Substitutions in a minibinder designed against Haloferax RNA polymerase subunit sigma-70

The starting design was an 83-residue minibinder that laid its first two helices against RNA polymerase subunit sigma-70 from Haloferax, possibly represented here by a single domain. All structures and binding effects described here were computed, and none was measured.

Target sequence: MDSNIITEVYALPERLGLPYAFTRIDAVYIWTLGGYQVARNPDDYPIFVAVLESDVSSWQSFFEEYHIPSAFERQPETEVEGPLQVVLEPRPNLSTTTVEGHPVITLQETLEYARENSCHFGSAIPVLQEQYDATEE

Starting binder sequence: LSKSKREKLKSFLKIAREVNERFDELLKEKGVSKEQAYELNEKFFSMQYDFYKNKFDKYTDREEVIAVLDKMMLKMIEEYLKQ

Predicted structure:
């Protein structure tokens, strides 16, 4: 999958004008400035977006308009047409920050995610901790 | 963490991103399974971070760093494919 397409998809959620934050794999990717990418590949590329519970229907319609499959859990590659899917994570509230122009979950939450998923993200933890120390200044 | 250390990490991570994008494409071209690609990505990042901690300070040219990381990438893929 072309890196320009990924860049365009990362820019897409902003167009709806509703609160959101990149989460899970995308949070690790964004907080490492794109340096750490695992657990997906060009042919099987989920994008994880935390949204408000009250906005779920709006987000579903939005991605449907752009022909990007969306669901609440990552779907098997065989059930998704094309390389892209959006995984919506509904939340009662959002605690976000901005890294390189992208709204993203906090570094603390990103560290928690990496620790819970250390089989894929263990090597990212030292880098995230170094970023965490810098942010706390 | 000093501003110099913070800027150094940022510089490295942006270089790593460029190399990792090529790594992902190369793994796909070589037909590496999804499970193995995930494992190789983890290992490669660990090697990149070791380079950052131990050797990155010795380089002043961005392109030299990219060349070193590209060599590590190609060697890792070559060794995997021999198995």
């Amino acid at each position: 999958m072309d890196s320009n397409i990924i860049t365009e998809v990362y820019a897409l959620p902003e167009r709806l004008g509703l609160p959101y934050a990149f989460t899970r794999i995308d949070a690790v990717y964004i907080w490492t400035l794109g340096g750490y990418q695992v657990a997906r590949n060009p042919d099987d590329y989920p994008i994880f977006v935390a949204v408000l519970e009250s906005d779920v229907s709006s987000w579903q319609s939005f991605f449907e308009e752009y022909h990007i499959p969306s669901a609440f859990e990552r779907q098997p590659e065989t059930e998704v047409e094309g390389p892209l899917q959006v995984v919506l994570e509904p939340r009662p509230n959002l605690s976000t920050t901005t890294v390189e122009g992208h709204p993203v979950i906090t570094l603390q939450e990103t560290l928690e995610y990496a620790r819970e998923n250390s089989c894929h993200f263990g090597s990212a933890i030292p880098v995230l901790q170094e970023q965490y120390d810098a942010t706390e200044e | 963490l000093s501003k110099s250390k913070r800027e150094k990490l940022k510089s490295f991570l942006k270089i790593a991103r460029e190399v990792n994008e090529r790594f992902d494409e190369l793994l796909k071209e070589k037909g590496v399974s999804k499970e193995q690609a995930y494992e190789l990505n983890e290992k490669f990042f660990s090697m990149q971070y070791d380079f950052y901690k131990n050797k990155f300070d010795k380089y002043t040219d961005r392109e030299e760093v990219i060349a070193v990381l590209d060599k590590m990438m190609l060697k890792m893929i070559e060794e995997y494919l021999k198995q």

Binder helix 1 ran from target E130 and Q131, contacted by L9, past T32 and L33, contacted by L13, to the loop beginning at L33, where binder R17 and N20 sat. Helix 2 placed Y38 against target A39, R40 and H120, F45 between that loop and the S123–V127 helical segment, and Y49 on P126 and V127. Each candidate was compared with the reference, the best design up to that point.

The first candidate carried K5->G in helix 1, and its predicted change in binding was nil. The lysine had only grazed target E130, and glycine made no lasting contact, suggesting that this side chain contributed little. The starting design remained the reference.

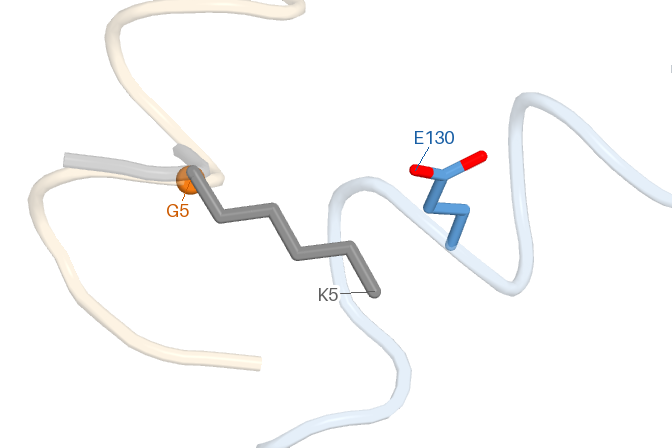
K5->G beside target E130, with the old side chain in gray, the new one in orange and target residues in blue. Dashes in these pictures mark polar contacts in a single prediction; only those that persist from model to model count as bonds in the text.

For K28->S in helix 1 with K34->D and Y38->N in helix 2, the computed verdict was steady binding. Binder position 28 lost its salt bridge to target D43, and N38 gave up the tyrosine's packing against A39, R40 and H120. Like D34, it merely brushed A39, while binder F45 gained contact with A124. Individual effects could not be separated, and none of the three was kept.

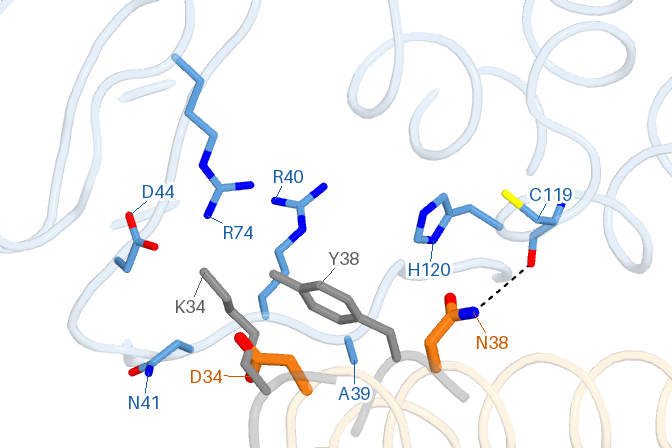
Y38->N and K34->D among target A39, R40, N41, D44, R74, C119 and H120.

After L9->V in helix 1, predicted binding was reduced. Leucine had rested against target E130 and Q131, whereas the valine variant could not be placed reliably on the target. Valine is shorter and less suited to helices, and either property may have mattered. L9 was retained.

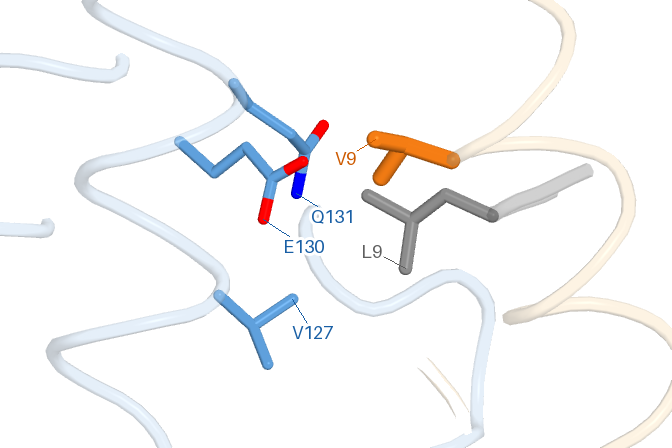
L9->V near target V127, E130 and Q131.

The N20->E variant, also in helix 1, would be expected to bind far more weakly than the reference. Asparagine had formed a hydrogen bond with the backbone of target G35, and without it the model found no dependable binding mode. An amide can donate a hydrogen bond and a charged glutamate cannot, which offered a plausible reason. N20 stayed.

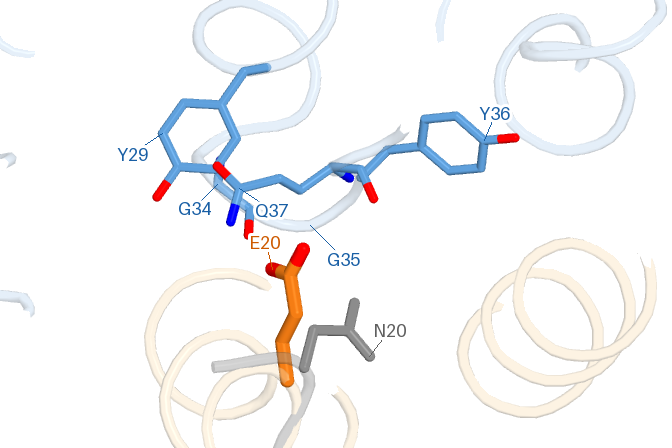
N20->E near target Y29 and G34–Q37.

Against the reference, R17->Y in helix 1 lost on predicted affinity. Arginine had lain against target G34, and the variant's placement was uncertain. A rigid ring may have fitted the exposed loop backbone less well than a flexible chain, so far as could be inferred. The substitution was dropped.

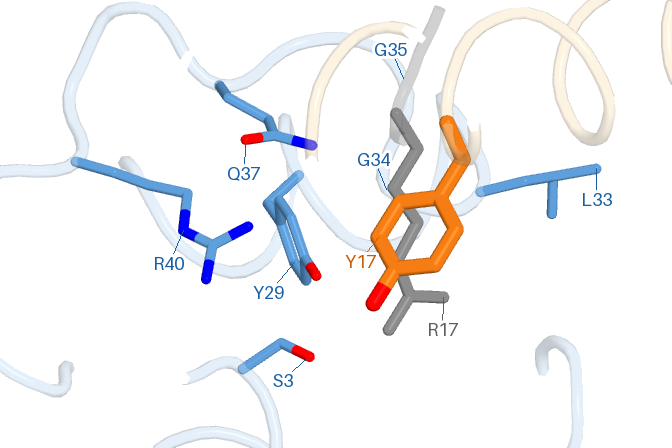
R17->Y near target S3, Y29, L33, G34, G35, Q37 and R40.

With L1->P at the N-terminus, D24->F in helix 1 and Y52->E in helix 2, the computed change was an increase in binding. None of the new residues held a stable contact, so the packing of L1 on target A134, the faint contact of D24 with Q37 and the hydrogen bond from Y52 to E130 all disappeared. The binder shifted. Its K5 and R6 formed hydrogen bonds with the backbone of target E130 and Q131, respectively, and R6 met Y132, while L9 left E130 and L13 left T32 and V127. The gain may have come from this repositioning, but no single substitution could be credited. This candidate became the reference.

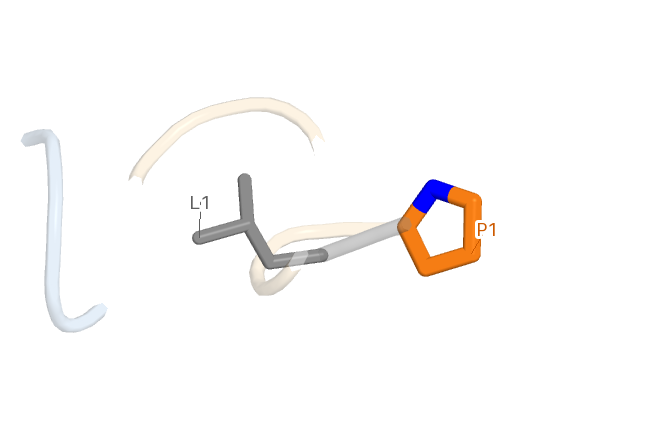
L1->P, with the old binder superposed on the new pose and no target residue near enough to be drawn.

The modelled verdict on E35->S in helix 2 was that binding held steady. Serine did not maintain the glutamate's hydrogen bond to target H120, and binder E42 lost one to Y36. Binder F24 meanwhile reached target V38, and binder Y38 bonded to the A39 backbone, perhaps in compensation. The reference was unchanged.

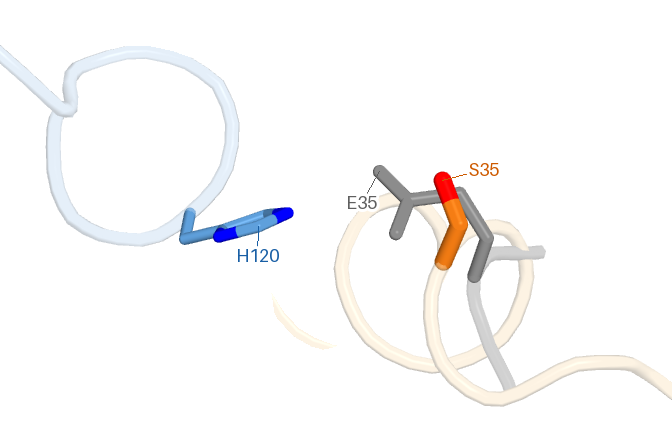
E35->S beside target H120.

Binding after K53->R in helix 2 was predicted to fall. Both side chains formed a salt bridge with target E130. The hydrogen bond between binder E42 and target Y36 was lost, but the preceding candidate had tolerated that, so the contacts did not explain the result. K53 was kept.

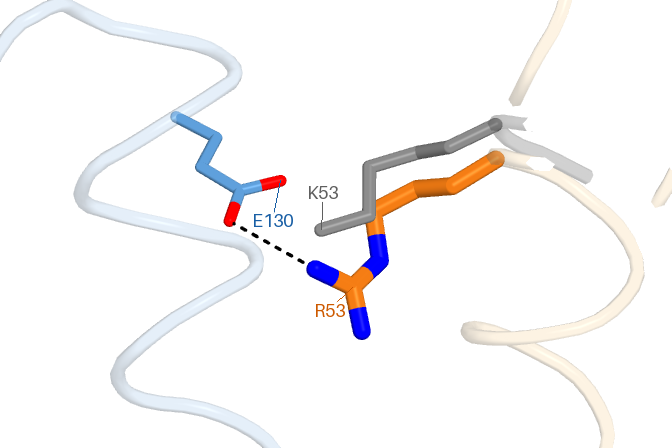
K53->R beside target E130.

One would expect the F45->Y variant, in helix 2, to bind more weakly than the reference. Tyrosine preserved the contacts with target Y36, S123 and V127 and added G35, and binder K34 gained a salt bridge to D44. However, binder K5, R6 and E42 lost their hydrogen bonds to the backbone of target E130, Q131 and G122. Accommodating the extra hydroxyl may have displaced the binder, and F45 was retained.

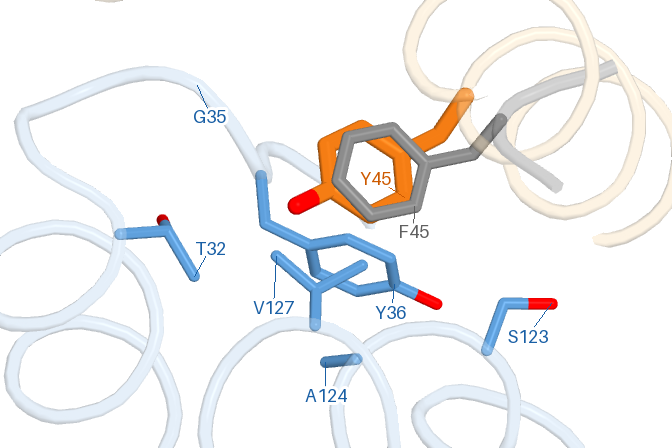
F45->Y among target T32, G35, Y36, S123, A124 and V127.

The Y49->K variant, in helix 2, lost heavily to the reference on computed affinity. Tyrosine had covered target P126, V127 and E130 while forming hydrogen bonds with E130 and Q131. With lysine, no trustworthy complex emerged. A positive charge near E130 was apparently no replacement for a ring bearing a polar tip, and it was not adopted.

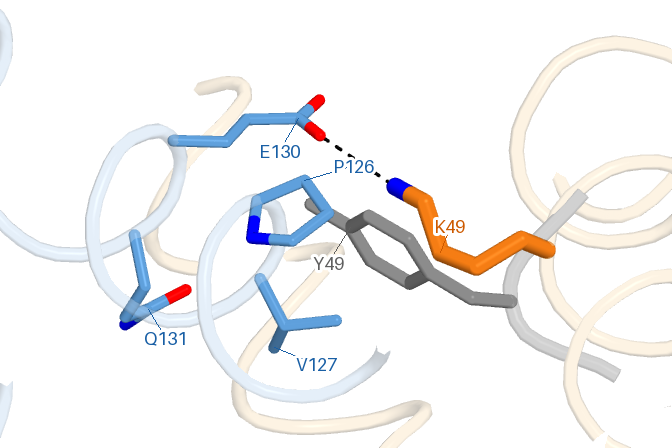
Y49->K near target P126, V127, E130 and Q131.

For Y38->F, F45->M and Y49->V together, the predicted change was a large decrease in binding. These helix 2 residues had contacted target A39 and H120, the Y36/S123/V127 patch and the P126–Q131 stretch, respectively, and the variant had no well-defined position. Removing two rings and the hydrogen bonds of Y49 could have accounted for this, although the effects were not separable. All three were discarded.

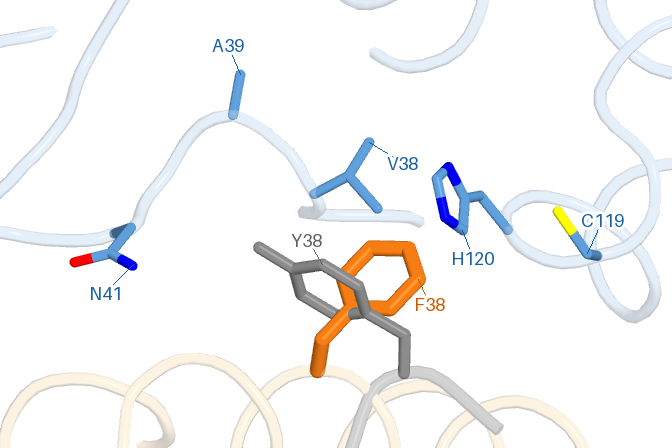
Y38->F near target V38, A39, N41, C119 and H120.

The computed verdict on Y49->W alone was much worse binding. Again the binder could not be docked with confidence. Tryptophan is aromatic and can donate a hydrogen bond, but it is bulkier and its donor points differently, so it probably could not both cover target P126 and V127 and reach E130. Y49 stayed.

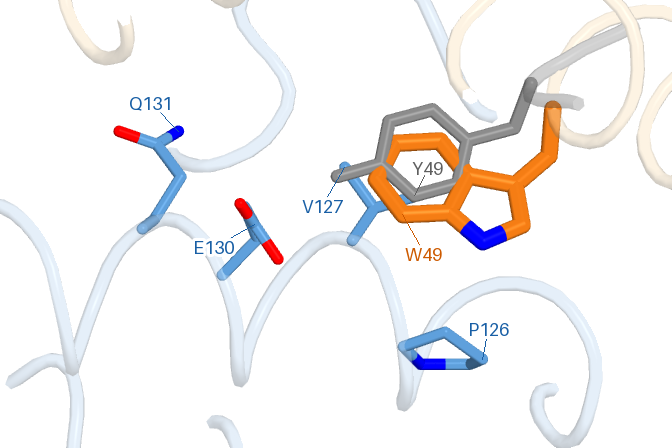
Y49->W near target P126, V127, E130 and Q131.

When N20->E was applied to the current reference, predicted binding was reduced. Here asparagine lay only at the margin of target G35, and glutamate made similarly faint contact with G35 and Q37. A lost hydrogen bond therefore could not be the whole explanation for this position. An unpaired negative charge beside the loop backbone would fit both results. N20 was again retained.

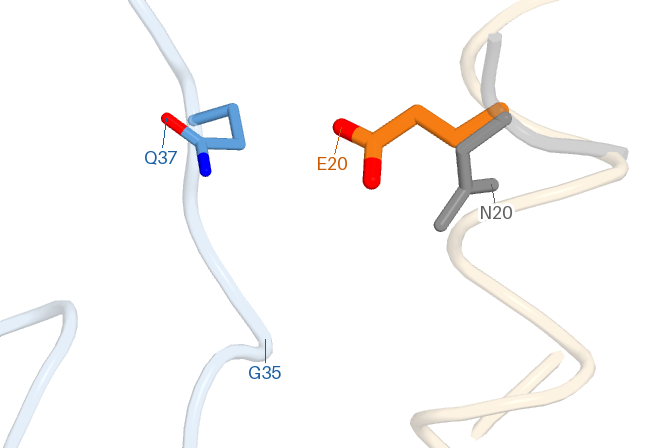
N20->E beside target G35 and Q37.

The R6->A variant, in helix 1, would be expected to bind more tightly than the reference. Arginine had contacted target L33, Q131 and Y132 and bonded to the Q131 backbone, whereas alanine touched only Q131. Binder L9 now settled against V127 and E130, and K10 against Q131. The K10 salt bridge to target E100 was lost, as were hydrogen bonds from binder K5 to E130 and Y49 to Q131. The small, helix-favoring residue may have let helix 1 seat better, and this candidate became the reference.

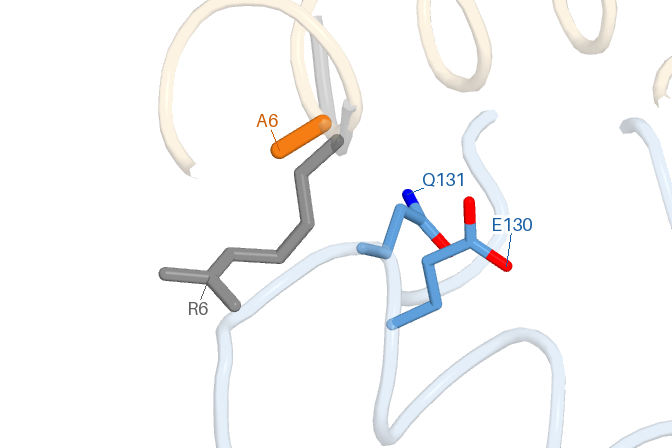
R6->A near target E130 and Q131, with the old binder superposed on the new pose.

Against that reference, K34->P in helix 2 tied on predicted affinity. Lysine had formed salt bridges with target D44 and E77 but also lay near the like-charged R74, and proline only skimmed A39. Binder A6, L9 and K10 all lost contact with Q131. Relief of repulsion may have offset the lost attractions. The substitution was not carried forward.

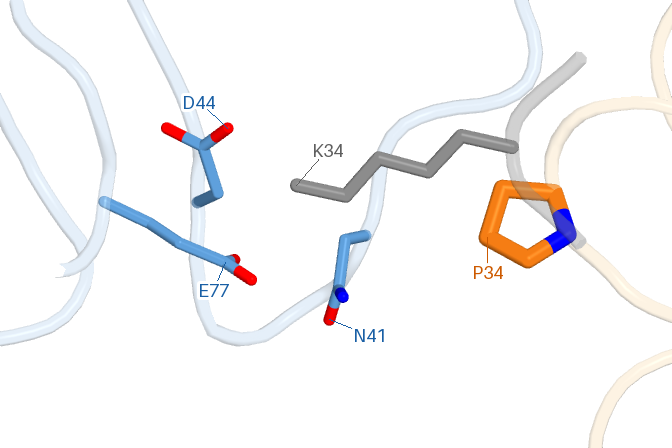
K34->P near target N41, D44 and E77.

For Y38->N alone, in helix 2, the computed change was a large increase in binding. Tyrosine had pressed against target V38, A39 and H120, and asparagine instead formed a hydrogen bond with the A39 backbone. The binder's R17 backbone bonded to Q37 and K34 moved against A39, although A6, L9 and K10 left Q131. A compact polar residue seemed to let the binder fit the loop more closely. The same substitution had given no net gain alongside K28->S and K34->D in the starting design, where this bond was absent, so the benefit probably depended on context. This candidate became the reference.

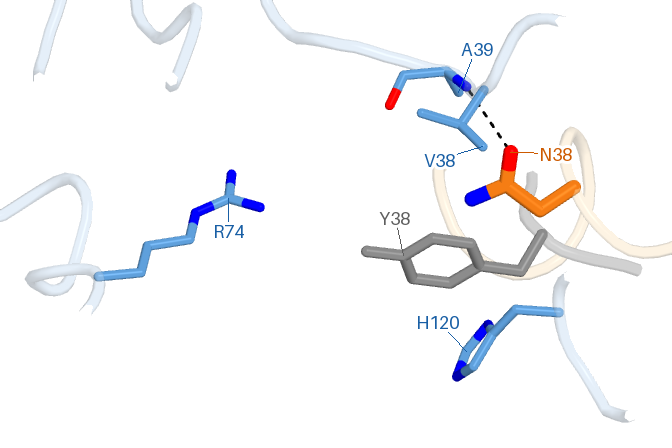
Y38->N among target V38, A39, R74 and H120.

The modelled verdict on Y49->F in helix 2 was sharply worsened binding. Phenylalanine still covered target P126 and V127 but could not form the hydrogen bond to E130. Farther away, binder R17, F24 and K34 lost their contacts with target Q37, V38 and A39. Because only the hydroxyl had been removed, that group appeared to help fix the whole binder in place. Y49 was retained.

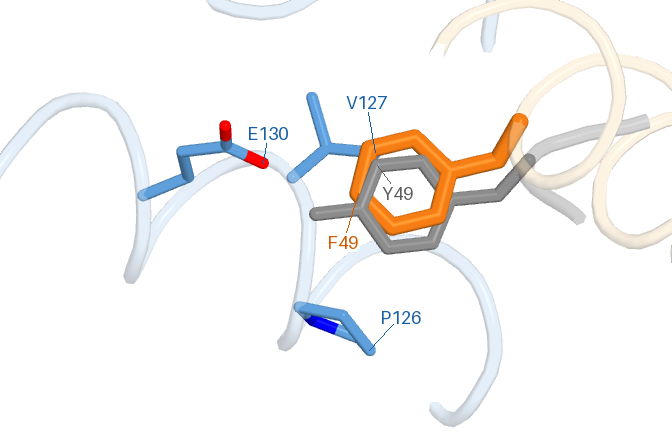
Y49->F near target P126, V127 and E130.

The best design overall combined L1->P, R6->A, D24->F, Y38->N and Y52->E. It had a confidently modelled interface and was predicted to bind far better than the starting design.

Final binder sequence: PSKSKAEKLKSFLKIAREVNERFFELLKEKGVSKEQANELNEKFFSMQYDFEKNKFDKYTDREEVIAVLDKMMLKMIEEYLKQ

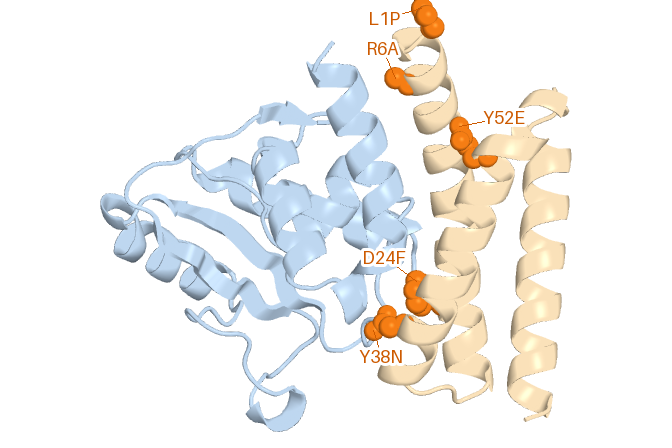
The final complex, with the target in pale blue, the binder in pale orange and side chains differing from the start as orange spheres.

The predictions favored a binder that gripped both the target's L33–A39 loop and its S123–E130 helical face. On the helical face, they called for tyrosine at binder position 49, with its ring on P126 and V127 and its hydroxyl at E130. They also preferred phenylalanine to tyrosine at 45, leucine to valine at 9, lysine to arginine at 53 and alanine to arginine at 6. Along the loop, they favored R17 and small neutral amides at 20 and, in the final context, 38, both bonding to the target backbone. Binder L13, F24 and E42 also contributed contacts but were not tested individually, while the single substitutions at 5, 34 and 35 made little difference. The predictions argued against a negative charge at 20, a tyrosine at 17 and every replacement tried for Y49.